The target was a bacterial response regulatory domain-containing protein.

Target sequence: MVLADDQQDIREFIGFALERAGYEVATAAEGAQALALLSSRPADLLITDLFMLGQQGFETIARCKAKFPETKIIVISAGNVPGMPHDFLAAVELLGVAATLRKPFDEDTLLATVRKVLSPG

Starting minibinder: SNAELNKLRKRIENSDIPSPEMKRMLMNLVDFIEKWMKENGEDDPIAKAMIKVLTIFYEAFAQ

Predicted structure:
Amino acid sequence: MVLADDQQDIREFIGFALERAGYEVATAAEGAQALALLSSRPADLLITDLFMLGQQGFETIARCKAKFPETKIIVISAGNVPGMPHDFLAAVELLGVAATLRKPFDEDTLLATVRKVLSPG
Amino acid sequence: SNAELNKLRKRIENSDIPSPEMKRMLMNLVDFIEKWMKENGEDDPIAKAMIKVLTIFYEAFAQ
Repeated sequence: MVLADDQQDIREFIGFALERAGYEVATAAEGAQALALLSSRPADLLITDLFMLGQQGFETIARCKAKFPETKIIVISAGNVPGMPHDFLAAVELLGVAATLRKPFDEDTLLATVRKVLSPG
Repeated sequence: SNAELNKLRKRIENSDIPSPEMKRMLMNLVDFIEKWMKENGEDDPIAKAMIKVLTIFYEAFAQ
């Protein structure tokens, strides 16, 4: 799977948790790197931050949906962005993502969401 | 559609959004969606979804 987040601590937490659970994880600090990773090695899952480098999360989601329609997308985001309504993650689901996660979240919540998204059917 | 996006652009430009950084982000997203529609068509489902998301974000920031 590909993990895209511009915050190093978040990338390390998520990457470690997923690798411990047996997933192969490639990480990217920005959207262009994430899309390049998907181009070279198609993945079942993209986990991306919504506000990575401003609006890059939106661009990454749109390009992933267009170029890699079989790659599922989990969007993570801070739940308390100044000026942003609490339910903005529900609006993001309109982009056709498989799930959303509000920061902060624990390892169990992360793994349960990933298992649900990757389950057959 | 281009018409929906242009209407939303004018609303954002004329808004009293308190955060200049957030207003700038919304305007950058408008420009991206416009470019996306030129490349993929006005009826592209991803473009339609992005316009809906942008509308919800604008309404939230404009209070």

All structures and changes in binding described here were computed, not measured.

## M22N and F57E

In the starting design, which served as the first reference, binder Met22 had no steady target contact, while Phe57 rested against the target's Phe51, Phe58 and Phe88. M22N and F57E together weakened predicted binding. The variant could not be placed reliably on the target, possibly because burying a charged glutamate among aromatic rings is costly.

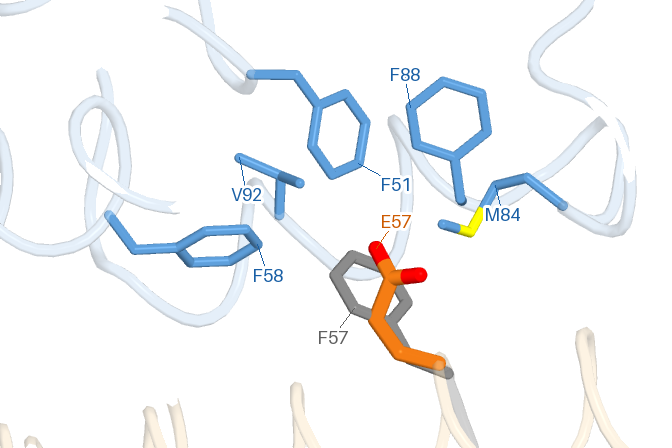
F57E overlaid on the reference pose near target Phe51, Phe58 and Phe88, with the old side chain gray, the new one orange and target residues blue. In every panel, a dashed line is a polar contact in that particular model; the discussion ignores those that don't recur across predictions.

## M22F and F32H

M22F replaced the same idle methionine, and F32H replaced a ring lying against target Glu59 and Ala62. Predicted affinity went down, and no dependable pose emerged. The smaller, more polar histidine may have covered that surface poorly, though M22F could also have contributed.

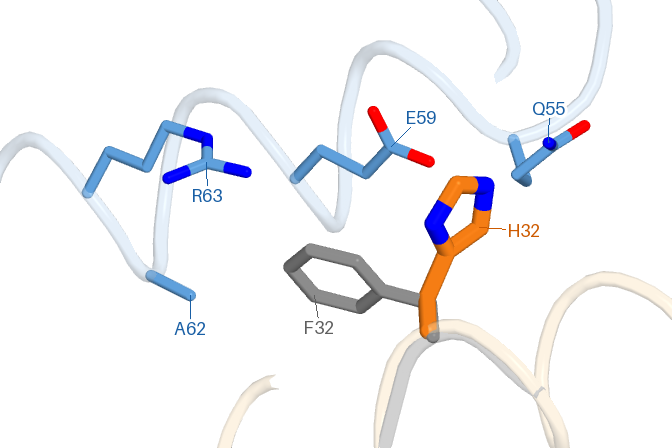
F32H overlaid on the reference pose beside target Glu59, Ala62 and Arg63.

## F32L and V53K

F32L changed that ring again, while V53K replaced a helix 3 valine touching target Phe58 and Leu95. The variant looked like a worse binder than the reference in the prediction. Its position on the target was uncertain. Lysine plausibly brought a charge into a greasy spot, and leucine lacked phenylalanine's flat face.

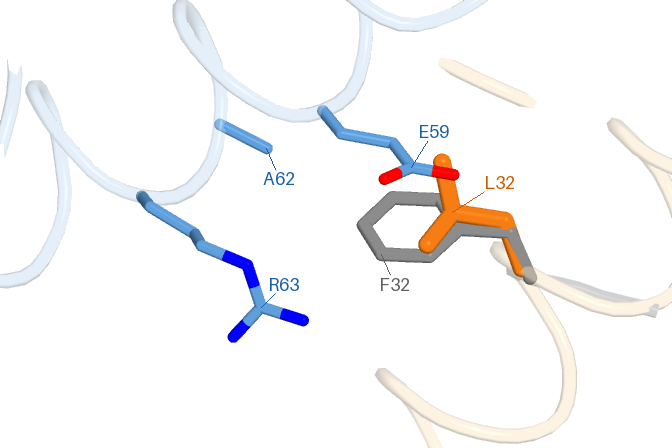
F32L overlaid on the reference pose beside target Glu59, Ala62 and Arg63.

## F32I

F32I alone replaced the helix 2 ring over target Glu59 and Ala62. The model flagged it as probably looser than the reference and found no convincing pose. Isoleucine is also hydrophobic, so the position seemed to need phenylalanine's shape as well as its greasiness.

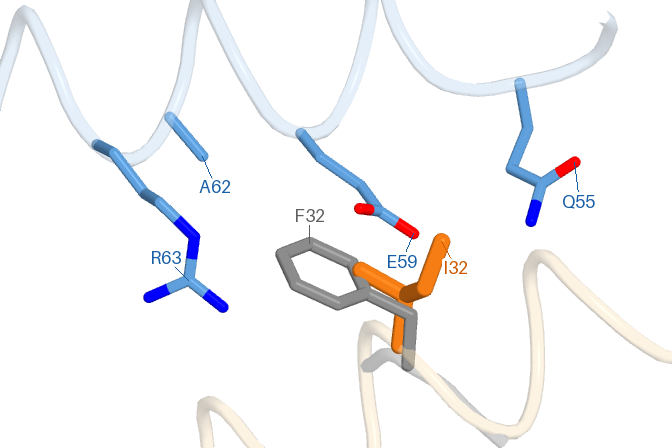
F32I overlaid on the reference pose near target Gln55, Glu59, Ala62 and Arg63.

## L29V and F57M

L29V shortened a side chain touching target Phe58, and F57M replaced the ring against target Phe51, Phe58 and Phe88. Swapping in both gave a stronger predicted binder, which became the reference.

Met57 kept those aromatic partners, while Val29 touched target Gln55 as well as Phe58. The binder's Phe32 and Met50 also reached target Phe58, and Ala49 reached target Leu94, although Ile46 lost target Lys65 and Ala66. Slimmer hydrophobic side chains may have let the helices settle around the target's Phe58, but neither substitution could be credited separately.

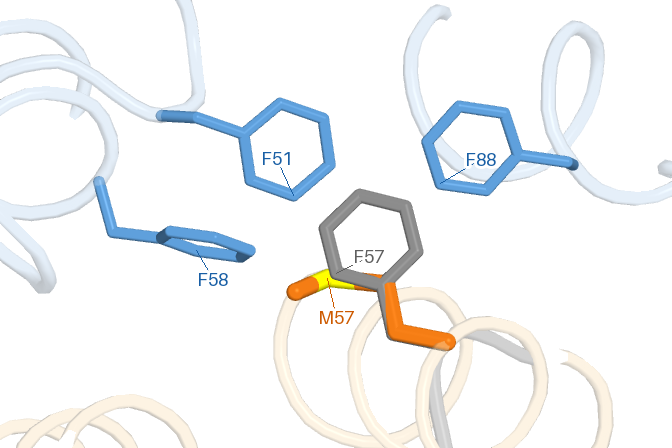
F57M among target Phe51, Phe58 and Phe88, with the old binder overlaid on the new pose.

## M25W

M25W replaced a helix 2 methionine touching target Phe51 and Gly54. It strengthened predicted binding and was carried forward.

Trp25 spread across target Leu50, Phe51, Gly54, Gln55, Phe58 and Phe88, and hydrogen-bonded to the Gly54 backbone. Binder Met22 now reached target Phe51 and Ile46 regained its lost partners, while Val29 and Ala49 gave up some contacts. Glycine leaves room on a protein surface, and tryptophan probably exploited it, filling the space with its rings and offering its NH to the backbone.

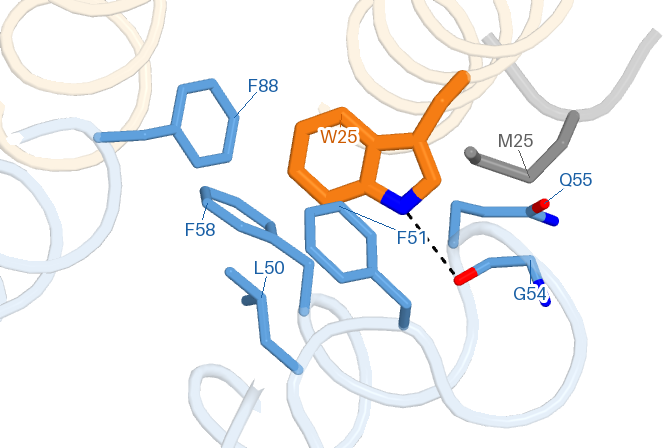
M25W against target Leu50, Phe51, Gly54, Gln55, Phe58 and Phe88.

## V29F, I56L, M57R and A60S

V29F, I56L, M57R and A60S replaced residues touching target Phe58, Ala91, Phe88 and Pro85, respectively. Predicted affinity fell sharply, with no trustworthy pose. Arginine's charge in a hydrophobic patch and extra bulk at position 29 were both plausible culprits.

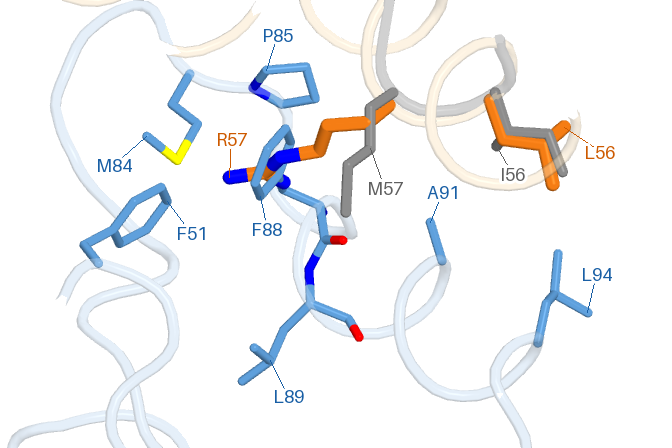
M57R and I56L overlaid on the reference pose near target Phe51, Phe88, Ala91 and Leu94.

## E4R, M37I, D44H and F61A

E4R, M37I and D44H changed residues without steady target contacts, while F61A removed a ring resting on target Met84, Pro85 and Phe88. The variant looked like a better binder in the prediction and became the reference.

Arg4, Ile37 and His44 made no steady contacts either, and Ala61 only grazed target Gly83. Binder Phe32 gained target Arg63, while Ile46 and Met50 lost target Ala62. These contacts did not explain the gain, though they suggested that the ring at position 61 was dispensable.

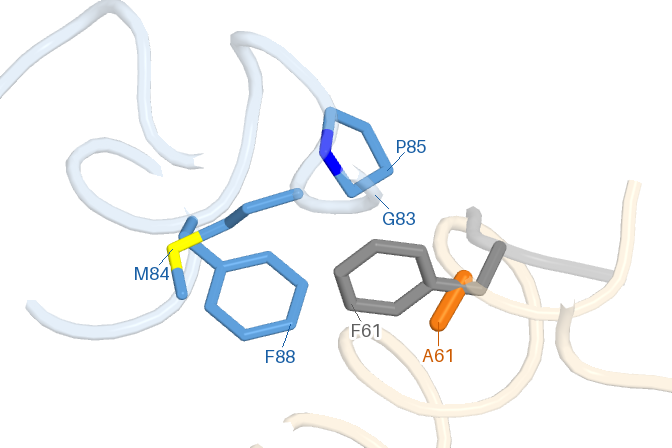
F61A beside target Gly83, Met84, Pro85 and Phe88.

## M50F and A60E

M50F and A60E altered helix 3 residues touching target Phe58 and Pro85, respectively. The pair was flagged as probably much looser than the reference, and the pose was unresolved. A rigid ring may have crowded target Phe58, or glutamate may have suited the nonpolar proline poorly.

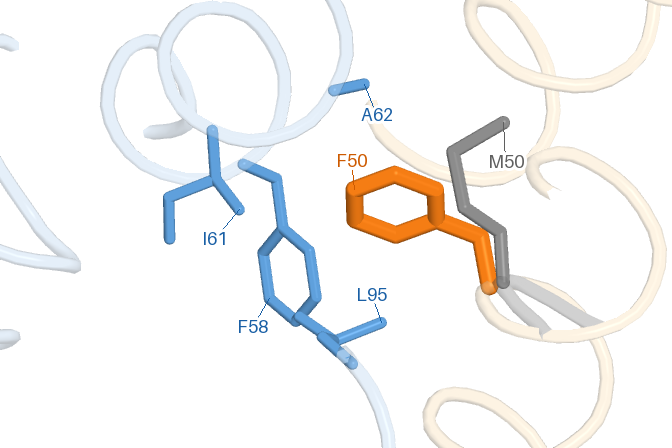
M50F near target Phe58, Ile61, Ala62 and Leu95.

## A49V

A49V enlarged an alanine that only brushed target Leu94 and Leu95. Swapping it in left a much weaker predicted binder. Val49 made firmer contact with target Leu95, while binder Asn28 lost a hydrogen bond to target Gln55. These changes hardly accounted for so large a drop, although valine's branched side chain is less comfortable in a helix than alanine's.

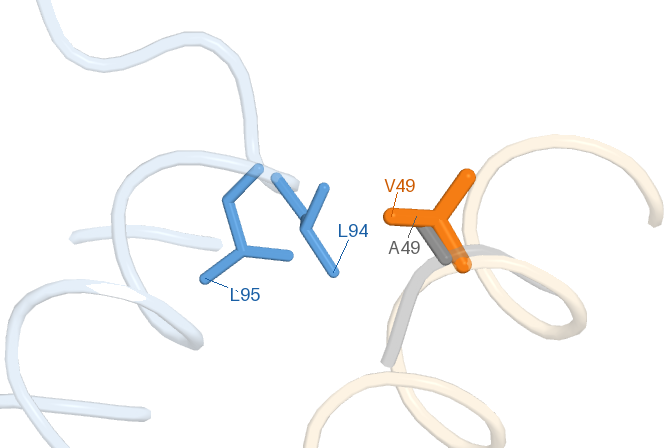
A49V next to target Leu94 and Leu95.

## V53Y and M57W

Binder Val53 sat against target Ala91, Leu94 and Leu95, and Met57 against target Phe88. V53Y and M57W greatly weakened predicted binding. No reliable pose remained, perhaps because the large rings needed more room than this face of helix 3 offered.

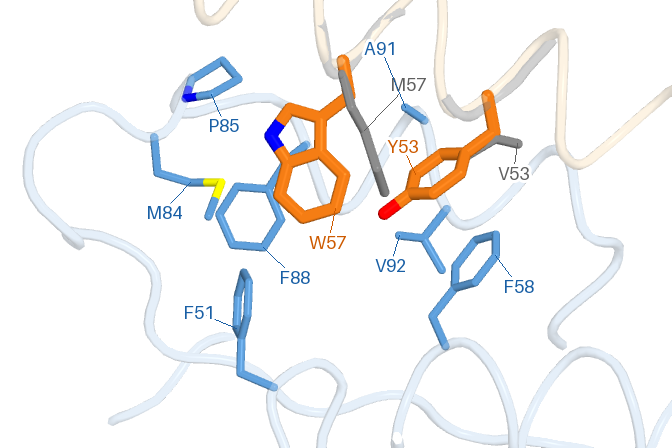
V53Y and M57W near target Phe58, Phe88, Ala91 and Val92.

## S19F and V29M

S19F replaced a loop serine that skimmed target Pro82 and Gly83, and V29M lengthened the side chain touching target Phe58. Predicted affinity went down.

Phe19 settled onto its two target neighbors and Met29 still touched target Phe58. Despite other new contacts, binder Trp25 lost target Phe58 and Met22 lost target Phe88. The longer methionine may have displaced the tryptophan, consistent with position 29 favoring something compact.

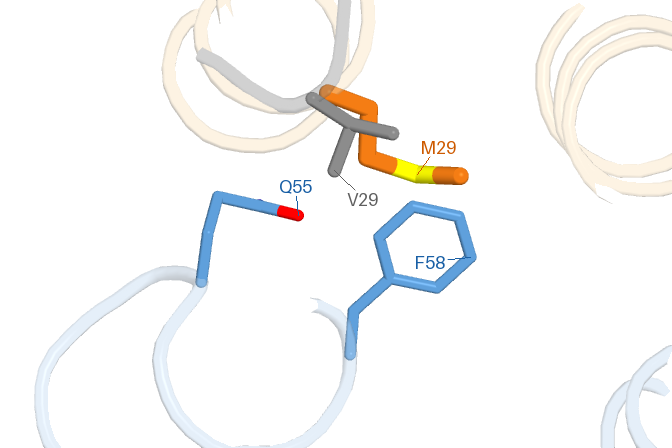
V29M beside target Gln55 and Phe58.

## W25F and K52H

W25F replaced the tryptophan that lay across the target's Phe51 to Phe58 region and bonded to its Gly54. K52H replaced a lysine touching target Leu94. The modelled variant looked like a far worse binder, with no well-defined pose. Phenylalanine is smaller and has no ring NH, which offered a likely reason, though K52H was not tested alone.

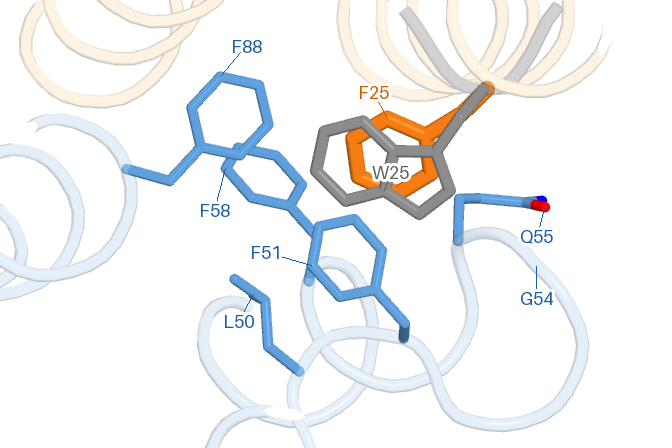
W25F near target Leu50, Phe51, Gly54, Gln55 and Phe58.

## D16P and W25F

Here W25F, removing the same tryptophan contacts, came with D16P at a loop position without a steady target partner. The model flagged this pair as probably much looser than the reference.

Pro16 made no steady contact. Phe25 kept target Phe51, Gly54 and Gln55 but lost Leu50, Phe58 and the hydrogen bond, and binder Met22 slipped off target Phe51. With both W25F variants faring badly, an aromatic ring alone seemed insufficient here.

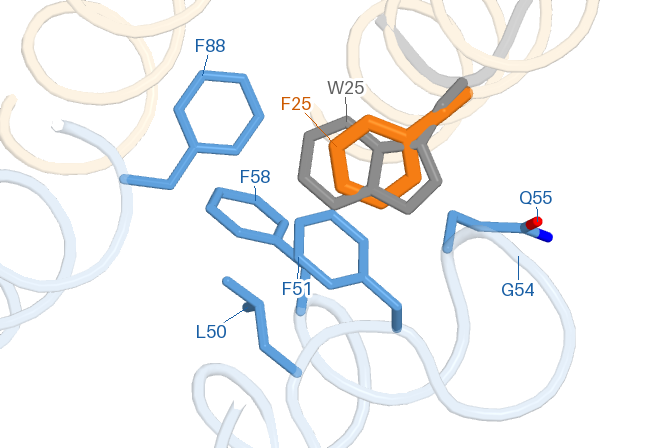
W25F among target Leu50, Phe51, Gly54, Gln55 and Phe58.

## M22K, W25L, M50Y and K52F

M22K replaced a methionine by now touching target Phe51, Met84 and Phe88, and W25L removed the tryptophan over target Gly54. M50Y and K52F changed residues against target Phe58 and Leu94, respectively. Swapping in all four left a far weaker predicted binder that could not be placed with confidence. Lost tryptophan contacts, a charge beside aromatic rings and bulk at position 50 could each have contributed.

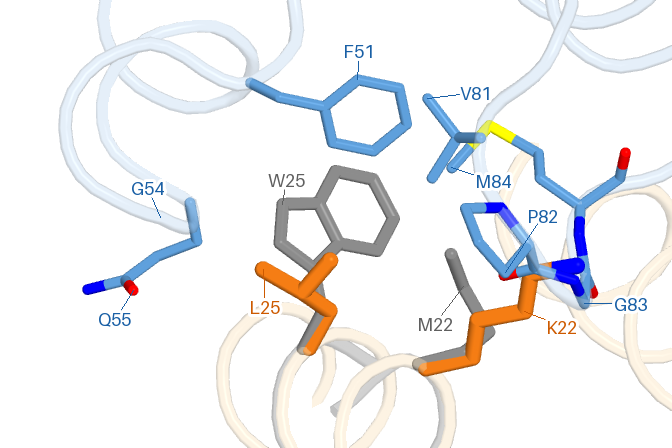
W25L and M22K overlaid on the reference pose near target Phe51, Gly54, Gln55 and Met84.

## F32H and Q63E

Binder Phe32 now covered target Phe58, Glu59, Ala62 and Arg63, whereas the binder's terminal Gln63 had no steady partner. F32H with Q63E weakened predicted binding severely and left the pose in doubt. Histidine's polarity was the likelier cause, echoing the earlier F32H variant.

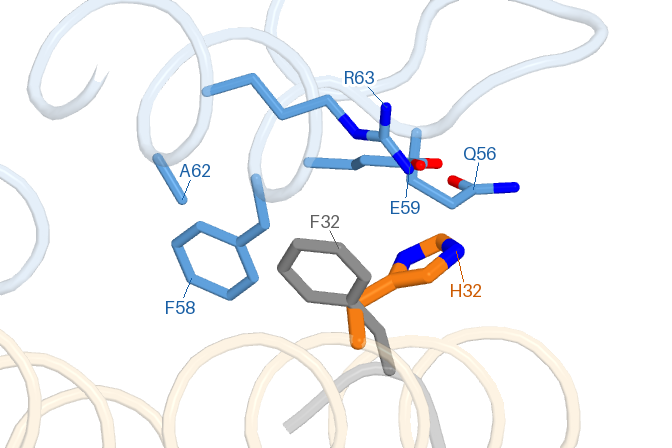
F32H near target Phe58, Glu59, Ala62 and Arg63.

## F32Y

F32Y added just a hydroxyl to the ring lying on target Phe58, Glu59, Ala62 and Arg63. Predicted affinity dropped steeply, and no credible pose was found. The hydroxyl may have clashed or been buried without a partner. Together with histidine, leucine and isoleucine, tyrosine pointed to a close fit for phenylalanine.

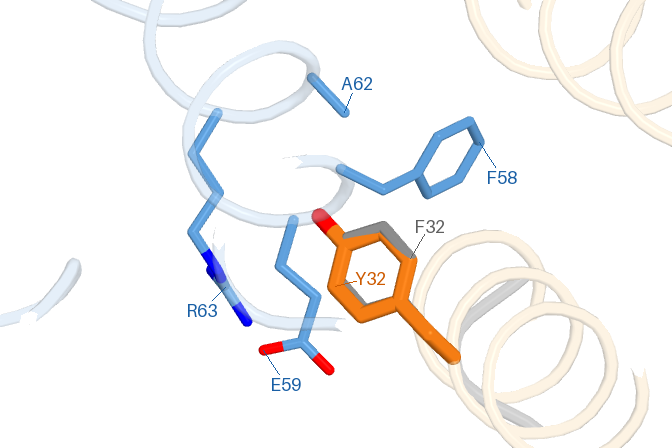
F32Y beside target Phe58, Glu59, Ala62 and Arg63.

## W36F and M50S

W36F shrank a ring touching target Ala62, Arg63 and Ala66, while M50S shortened a side chain against target Phe58. The variant looked like a better binder in the prediction and became the reference.

Phe36 retained only target Ala66, and Ser50 still touched target Phe58. Binder Glu39 formed a salt bridge with target Arg63, His44 reached target Ala66, and Ile46 regained target Ala62, although Asn28 lost its hydrogen bond to target Gln55. Trimming bulk may have let neighboring residues approach the target helix, which would fit the poor showing of variants with rings at position 50. The two substitutions were not separated.

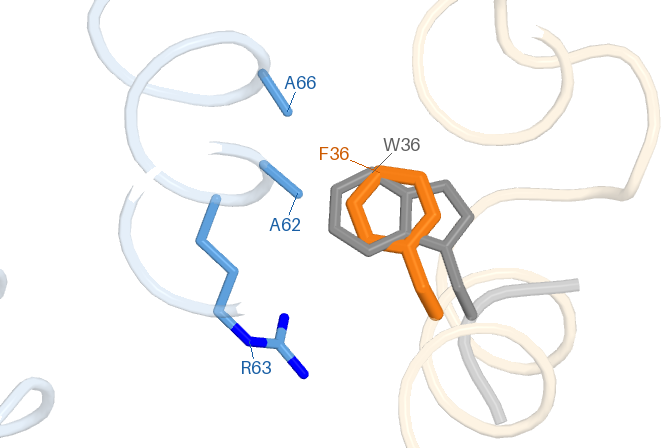
W36F near target Ala62, Arg63 and Ala66.

## N28G and I46V

N28G removed a side chain touching target Gln55, and I46V trimmed one against target Ala62, Lys65 and Ala66. The model rated the variant probably indistinguishable from the reference, which was kept. Gly28 made only glancing contact with target Gln55, while Val46 preserved isoleucine's partners, suggesting some tolerance at both positions.

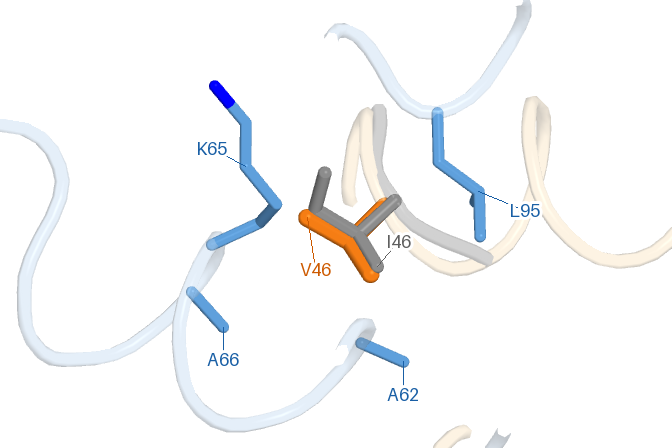
I46V near target Ala62, Lys65, Ala66 and Leu95.

## What the target favored

The best design carried E4R, M25W, L29V, W36F, M37I, D44H, M50S, F57M and F61A. It had a confidently modelled interface and was predicted to bind far better than the start.

Final sequence: SNARLNKLRKRIENSDIPSPEMKRWLMNVVDFIEKFIKENGEDHPIAKASIKVLTIMYEAAAQ

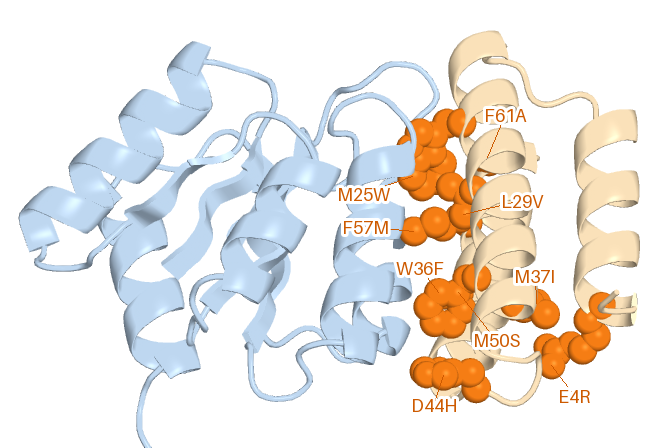
The final complex, with the target pale blue, the binder pale orange and side chains that differ from the start as orange spheres.

The predictions favored a binder whose helices 2 and 3 closed around the target's Phe51, Phe58 and Phe88. The best-supported choices were tryptophan at binder position 25, for its broad surface and hydrogen bond to target Gly54, and phenylalanine at 32, where every variant with a replacement fared worse.

Around those rings, the predictions favored modest nonpolar side chains: methionine at binder positions 22 and 57, valine at 29 and 53, and alanine at 49 and 60. Toward the target's Ala62 to Ala66 stretch, they favored Phe36 paired with a small Ser50, isoleucine or valine at 46, and Glu39 to meet target Arg63. Much of this evidence came from combined substitutions.

The changes to avoid, by these predictions, were charges at binder positions 22, 53, 57 and 60, added bulk at 29, 49, 50, 53 and 57, and a smaller residue at 25.